# Side-chain requirements of a nanobody interface with a two-component transcriptional regulator

A protein surface that combines an exposed strand, hydrophobic side chains and charged loops poses a mixed chemical problem: a partner must cover the nonpolar groups while compensating the polar ones for the water they lose. The site examined here, on a two-component transcriptional regulator from Pseudomonadota, was of this kind.

Target sequence, possibly a single domain of the protein: MDTLTLDPSSHRVTVDGEALEMGPTEFRLLHFFMTHPERVYSRSQLLDRVWGRNTYVEERTVDVHILRLRKVLAPSGCDRFVQTVRGAGYRFSLQA

Starting nanobody (VHH) sequence: DVQLVESGGGLVQPGGSLRLSCAASGFTFSLYNMGWFRQAPGKEREFIGAIDWNERVIWYAYSEKGRFTISRDNSKNTLYLQMNSLRPEDTAVYYCAAGPPDGNFEENVKYWGQGTLVTVSS

Modelled complex:
Amino acid sequence: MDTLTLDPSSHRVTVDGEALEMGPTEFRLLHFFMTHPERVYSRSQLLDRVWGRNTYVEERTVDVHILRLRKVLAPSGCDRFVQTVRGAGYRFSLQA
Amino acid sequence: DVQLVESGGGLVQPGGSLRLSCAASGFTFSLYNMGWFRQAPGKEREFIGAIDWNERVIWYAYSEKGRFTISRDNSKNTLYLQMNSLRPEDTAVYYCAAGPPDGNFEENVKYWGQGTLVTVSS
């Protein structure tokens, strides 16, 4: 069973002790998801929480970073935790 | 009757290690996310980190890197905190916490332990 661990003080993400390389936006996005599991967040909510309220970034930019995050997580299979909820946004699910 | 009982606290010299345990009873342990908090004298209680009900995701609050490790054993209904390289500022009462599997853990703690005191002093 692969265990995904995130330590914000060191900006480190590991799966079963093996470090994952990701950009700073993907790290912040993953951090938000892991601390707020099983709740659906719209693109605008993710923009506010991860990019900040005074950003001039389009909502579709969230989709780009979701795809990049999934790509980083895919070799470990942890991409399955980052789910699309059609018409509503995205959810981080730990599978009940 | 729900109980979370912490143990393993005590006096330790700086640089030392302690392992805290939290024995849980009165609820279905494997359905709850579990975490650790601490409260130093005169300070607000602060989050240390948590582990999901199925041991797939571990996350920590801002903390000194590499010093604390959270684990759980669902077959023993026990949550653990391994603390290494302890410093005087780690002196606090450490609390075990349980919460439902969804939403923000820190905001939705359902059960608290009574705490175990850790004192780091020369």
């Amino acid at each position: 069973m692969d265990t995904l661990t995130l330590d914000p003080s060191s900006h480190r993400v590991t799966v079963d002790g093996e470090a994952l390389e990701m950009g700073p936006t993907e790290f912040r996005l993953l951090h938000f998801f892991m601390t707020h599991p099983e709740r659906v967040y719209s693109r605008s909510q993710l923009l506010d929480r991860v990019w900040g309220r005074n950003t001039y970034v389009e909502e579709r930019t969230v989709d780009v970073h979701i795809l990049r995050l999934r790509k980083v997580l895919a070799p470990s299979g942890c991409d399955r935790f980052v789910q699309t909820v059609r018409g509503a946004g995205y959810r981080f699910s730990l599978q009940a | 009757d729900v109980q979370l009982v912490e143990s393993g606290g005590g006096l330790v010299q700086p640089g030392g290690s302690l392992r805290l345990s939290c024995a849980a009873s009165g609820f279905t342990f494997s359905l709850y996310n579990m975490g650790w908090f601490r409260q130093a004298p005169g300070k607000e209680r602060e989050f240390i980190g948590a582990i999901d009900w199925n041991e797939r995701v571990i996350w920590y609050a801002y903390s000194e890197k590499g010093r604390f490790t959270i684990s759980r054993d669902n077959s023993k209904n026990t949550l653990y905190l391994q603390m290494n390289s302890l410093r005087p500022e780690d002196t606090a009462v450490y609390y075990c916490a349980a919460g439902p599997p969804d939403g923000n853990f820190e905001e939705n703690v359902k059960y608290w332990g009574q705490g175990t005191l850790v004192t780091v002093s020369s």

All structures and binding effects described here were predicted by computation, and none was measured. Residues are numbered sequentially along each chain, without an antibody numbering scheme. Each step introduced mutations into the parent sequence, meaning the best nanobody up to that point, and was judged against it.

In the starting model, the binder's CDR2 ran alongside the target's N-terminal strand, forming backbone hydrogen bonds with target Leu4 and Leu6. CDR3 met the target loop spanning His36 to Arg39.

1. Arg56Leu, in CDR2, was predicted to destabilize the complex. The arginine had rested against target Met1 and Phe81 and paired its backbone with target Leu4. Leucine removed a positive charge near target Arg80, which might have been expected to help, but the variant could not be placed reliably, leaving the cause unresolved.

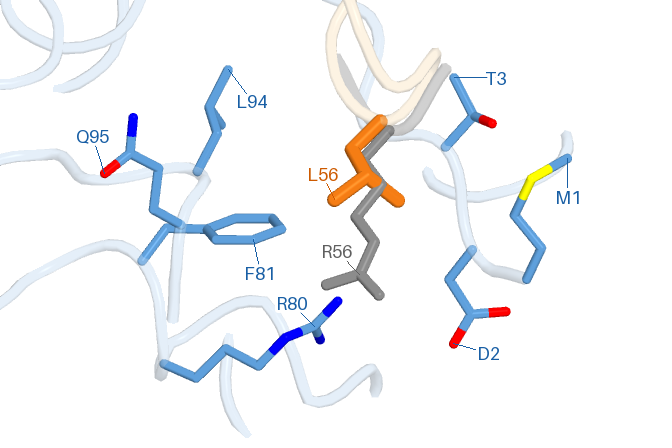
Arg56Leu near target Met1, Arg80 and Phe81, with the old side chain in gray, the new one in orange and target residues in blue. These views use one predicted model apiece and draw its polar contacts as dashes; only those that persist from model to model count as bonds in the text.

2. The CDR2 pair Ile58Gln/Trp59Tyr scored below the parent sequence. Binder Ile58 had covered target Thr3 and Thr5 while pairing with the strand backbone, and binder Trp59 had leaned on target Thr35. No dependable binding geometry emerged. Losing either a strand-favoring, β-branched residue or the larger ring could have been responsible.

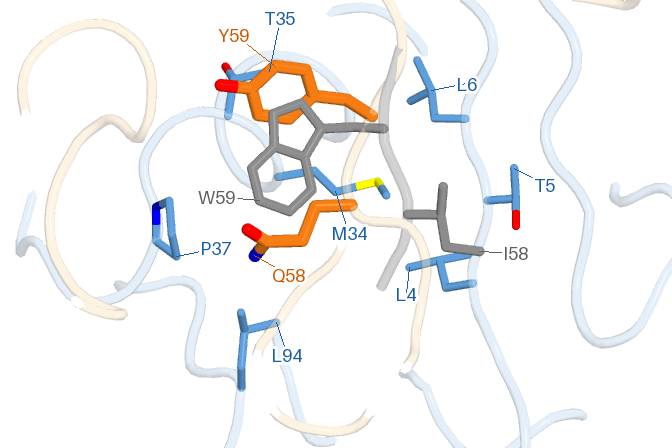
Ile58Gln/Trp59Tyr superimposed on the parent's pose, with target Leu4, Thr5, Leu6 and Thr35.

3. Trp53Tyr/Glu55Gly, also in CDR2, was predicted to be advantageous, and both mutations were carried forward. Whereas the tryptophan had lain against target Gln95, the tyrosine settled on target Leu94. The glycine only grazed target Thr3, with which the glutamate had formed a backbone hydrogen bond. A better aromatic fit or a less strained turn may have outweighed that loss, but the two were not separated.

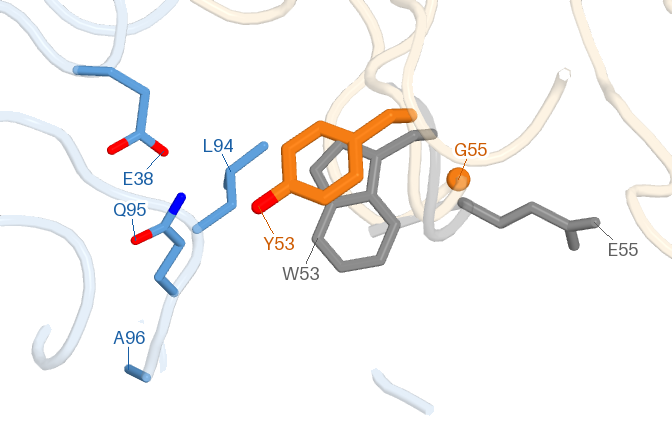
Trp53Tyr/Glu55Gly with target Glu38, Leu94, Gln95 and Ala96.

4. Arg56Met/Asp102Trp was strongly disfavored by the calculation and gave no reliable pose. Besides replacing the CDR2 arginine, it removed the CDR3 aspartate that had touched target Glu38 and formed a salt bridge with target Arg39. A bulky, neutral indole cannot supply that ion pair, although its share of the penalty was unknown.

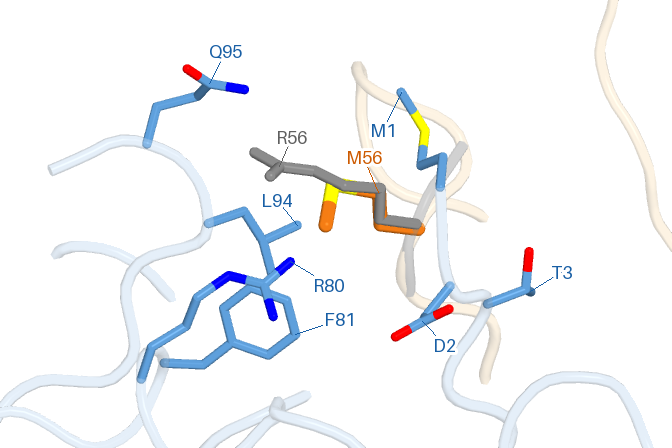
Arg56Met with target Met1, Arg80, Phe81 and Leu94.

5. Asn54Leu was predicted to stabilize the complex and entered the parent sequence. This CDR2 asparagine had made only glancing contact with target Met1 and Leu94, whereas leucine packed against the latter. Binder Val57 meanwhile exchanged its contact with target Leu94 for one with target Phe81. The gain plausibly came from giving a hydrophobic target side chain a nonpolar neighbor.

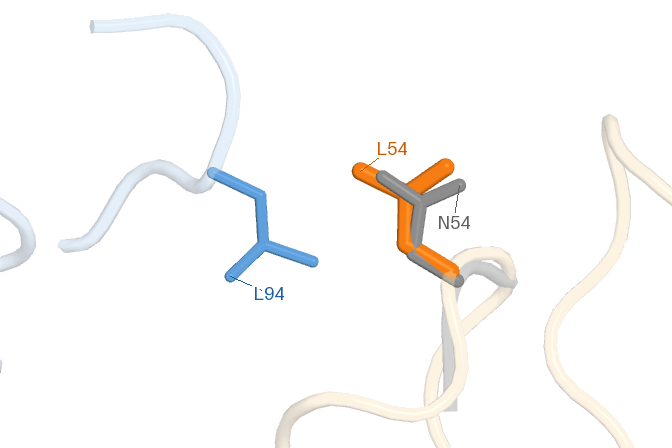
Asn54Leu beside target Leu94.

6. Arg56Leu/Asp102Asn scored below the new parent. The leucine preserved the packing on target Met1 and Phe81 and the backbone pairing with target Leu4. The asparagine still touched target Glu38 but lacked the salt bridge to target Arg39. That loss was a reasonable suspect, yet Arg56Leu had been unfavorable alone in step 1 and may have sufficed.

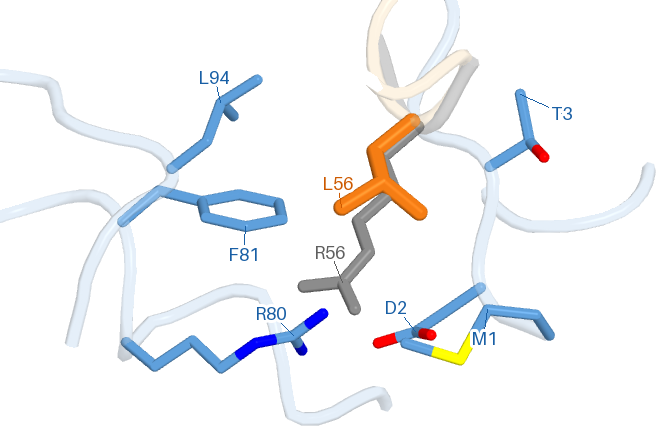
Arg56Leu among target Met1, Thr3, Arg80 and Phe81.

7. The calculation disfavored Tyr53Phe. Both rings lay against target Leu94, but the tyrosine in this parent also formed a hydrogen bond to target Gln95, which phenylalanine lost. A renewed contact between binder Val57 and target Leu94 did not compensate. Since the residues differ only by a hydroxyl, that polar group appeared to matter.

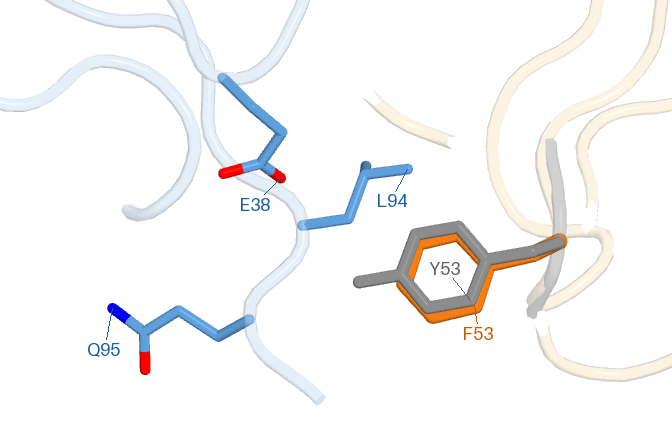
Tyr53Phe with target Glu38, Leu94 and Gln95.

8. Tyr53Trp/Arg56Leu was predicted to be damaging. Tryptophan covered target Leu94 and Gln95 but gave up the hydrogen bond to the latter. The leucine kept the arginine's packing and backbone pairing, and binder Gly55 gained a backbone hydrogen bond to target Thr3. The result was consistent with a useful tyrosine hydroxyl, though confounded by the arginine's removal.

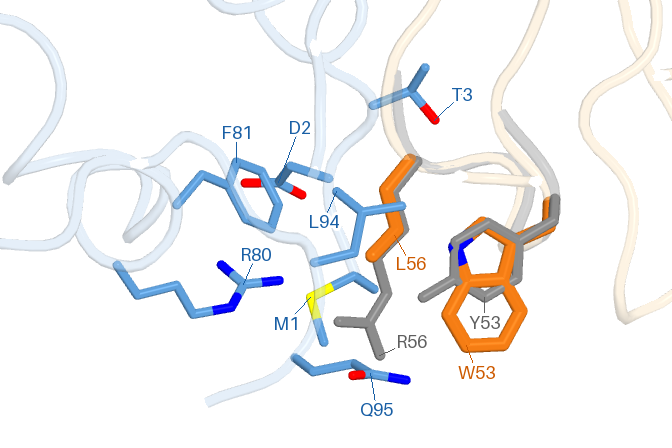
Tyr53Trp/Arg56Leu with target Met1, Phe81, Leu94 and Gln95.

9. Arg56Met/Ile58Thr was predicted to destabilize the complex. Backbone pairing survived at both positions. Methionine retained target Phe81 but lost target Met1, while threonine replaced the isoleucine's packing on target Thr3 and Thr5 with a hydrogen bond to the latter. Reduced side-chain packing at either position may have cost more than the new bond returned.

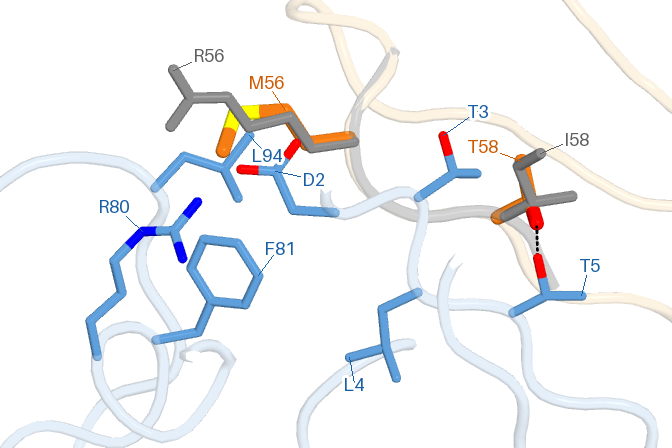
Arg56Met/Ile58Thr with target Thr3, Leu4, Thr5 and Phe81.

10. Pro101Arg/Gly103Val, in CDR3, scored far below the parent sequence. The proline had only brushed target Pro37 and Glu38, whereas the glycine had shared a backbone hydrogen bond with target Pro37. The variant had no trustworthy pose, and this step alone could not assign the penalty to either mutation.

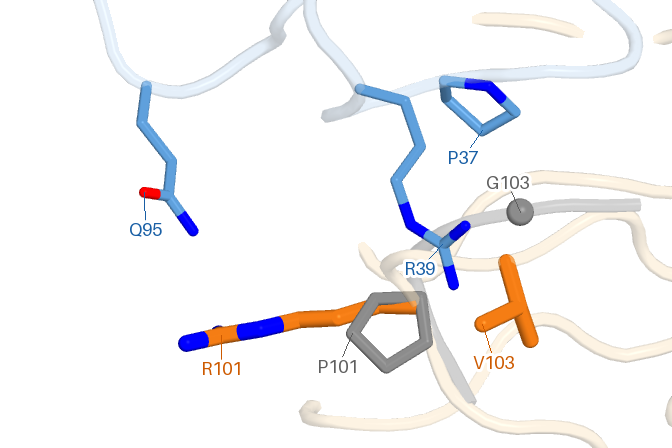
Pro101Arg/Gly103Val overlaid on the parent's pose, with target Pro37, Arg39 and Gln95.

11. Pro101Arg alone was predicted to be tolerated, scoring about level with the parent, and was not retained. Like the proline, the arginine stayed at the margin, skimming target Pro37 and Glu38 and now also target Gln95. Binder Val57 lost its contact with target Phe81 at no evident net cost.

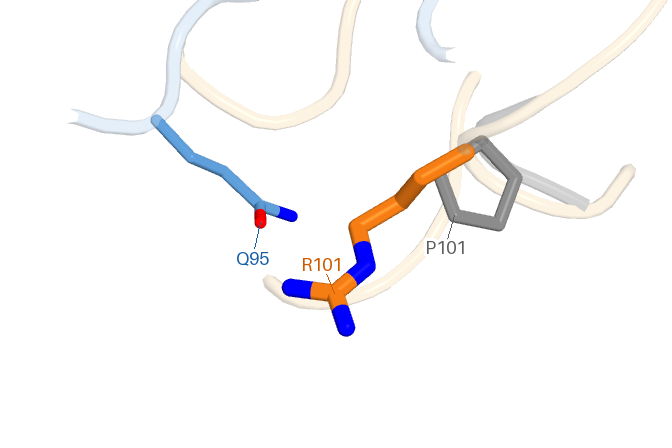
Pro101Arg near target Gln95.

12. Gly103Val alone was predicted to be severely damaging, enough to account for step 10. Again the binder could not be positioned with confidence. The backbone bond to target Pro37 probably required a close approach or a loop conformation that glycine allows and a branched side chain hinders.

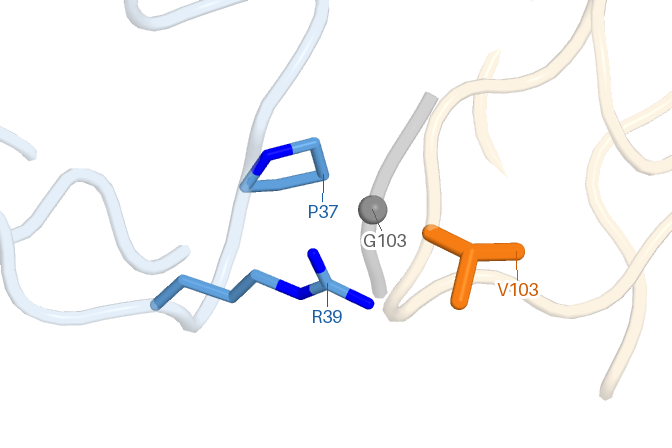
Gly103Val with target Pro37 and Arg39.

13. Leu31Asp/Val57Ala was favored by the calculation and became the parent sequence. Binder position 31, in CDR1, made no persistent target contact in either form. In CDR2, valine had touched target Met34, Phe81 and Phe92, whereas alanine lay against target Leu94. New hydrogen bonds joined the binder's Gly55 backbone to target Thr3 and binder Arg56 to the target's Leu94 backbone. The binder's framework Tyr60 also reached target Asp7, although binder Tyr53 stopped packing on target Leu94. The smaller side chain may have let CDR2 settle differently, but a contribution from Leu31Asp could not be excluded.

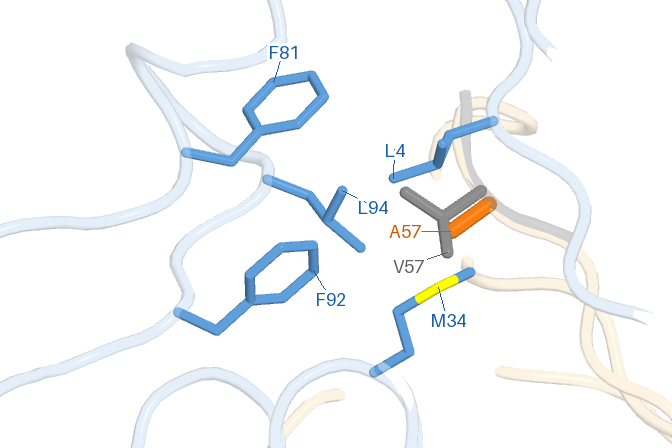
Val57Ala with target Leu4, Met34, Phe81, Phe92 and Leu94.

14. Asp52Glu/Asn104Pro was predicted to destabilize the complex greatly. In CDR2, either acid rested on target Leu94. In CDR3, proline stayed against target His36 but lost the asparagine's hydrogen bonds to that residue and to the target's Thr35 backbone. The bond from binder Tyr53 to target Gln95 and the packing of binder Leu54 on target Leu94 also disappeared, while binder Arg56 no longer lay near target Arg80. Proline's inability to donate hydrogen bonds offered one explanation, and disturbance of CDR2 by the longer acid another.

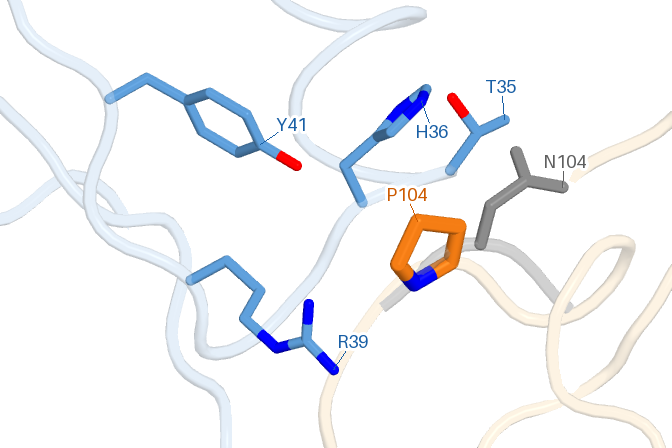
Asn104Pro with target Thr35, His36, Arg39 and Tyr41.

15. The calculation strongly disfavored Trp59Ser/Pro101Glu. Serine scarcely reached target Leu6, Met34 and Thr35, where the indole had packed on the threonine, and the glutamate remained peripheral. Binder Tyr60 lost target Asp7, and neither a hydrogen bond from binder Tyr53 to target Glu38 nor packing of binder Asp102 on target Arg39 compensated. Loss of the large ring seemed the likelier cause, although an added negative charge near target Glu38 could also have contributed.

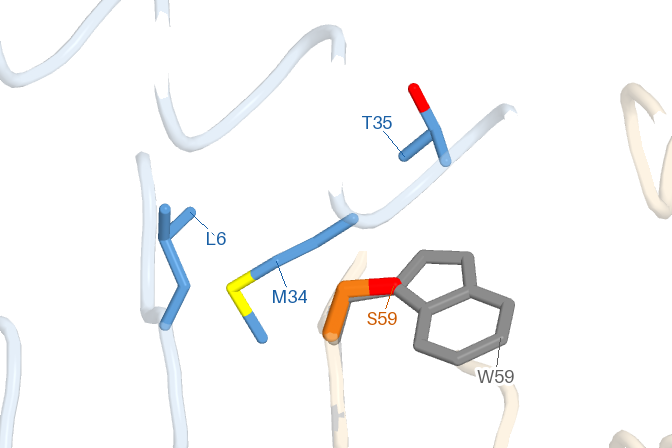
Trp59Ser with target Leu6, Met34 and Thr35.

16. The reversion Leu54Asn scored below the parent sequence. Packing against target Leu94 dwindled to a marginal contact, and binder Tyr53 lost its hydrogen bond to target Gln95. This agreed with step 5 and suggested that the leucine both covered a hydrophobic surface and helped to position its neighbor.

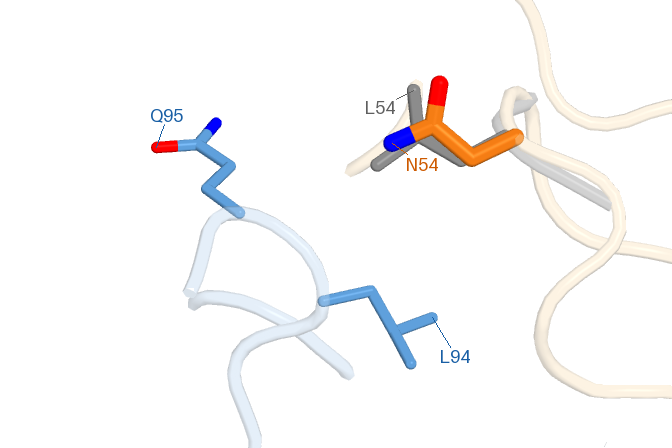
Leu54Asn with target Leu94 and Gln95.

The best design was therefore the product of step 13, carrying Leu31Asp/Trp53Tyr/Asn54Leu/Glu55Gly/Val57Ala. It scored far above the starting nanobody, and its interface was predicted with moderate confidence.

Final sequence: DVQLVESGGGLVQPGGSLRLSCAASGFTFSDYNMGWFRQAPGKEREFIGAIDYLGRAIWYAYSEKGRFTISRDNSKNTLYLQMNSLRPEDTAVYYCAAGPPDGNFEENVKYWGQGTLVTVSS

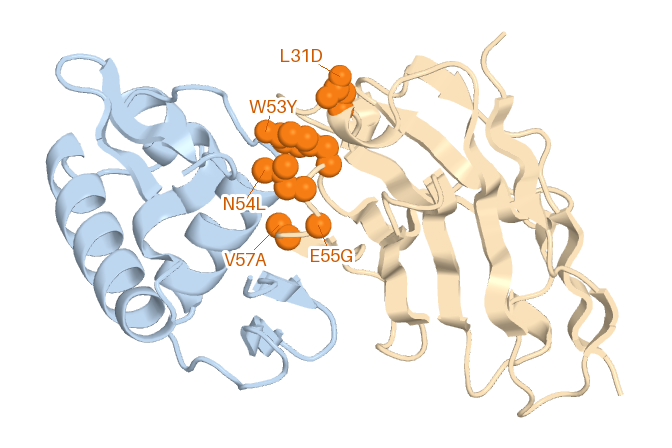
The whole final complex, with the target in pale blue, the binder in pale orange and the side chains that differ from the start as orange spheres.

Overall, the predictions favored a binder that paired its backbone, at Arg56, Ile58 and Tyr60, with target Leu4 and Leu6. Beside this pairing, single mutations supported a nonpolar leucine at binder position 54 against target Leu94, a tyrosine at 53 offering its hydroxyl to target Gln95, and arginine over leucine at 56 despite the nearby target Arg80. Small residues at binder positions 55 and 57, isoleucine at 58 and tryptophan at 59 were also preferred, though only on the evidence of paired mutations.

Against the target's His36 to Arg39 loop, the predictions favored glycine at binder position 103 and, less certainly, an acid at 102 facing target Arg39 and a hydrogen-bonding asparagine at 104. The peripheral position 101 accepted arginine without benefit. By the same calculations, the clearest change to avoid was a branched side chain at 103, while proline at 104, a small residue at 59 and any replacement of binder Arg56 or Asp102 warranted caution.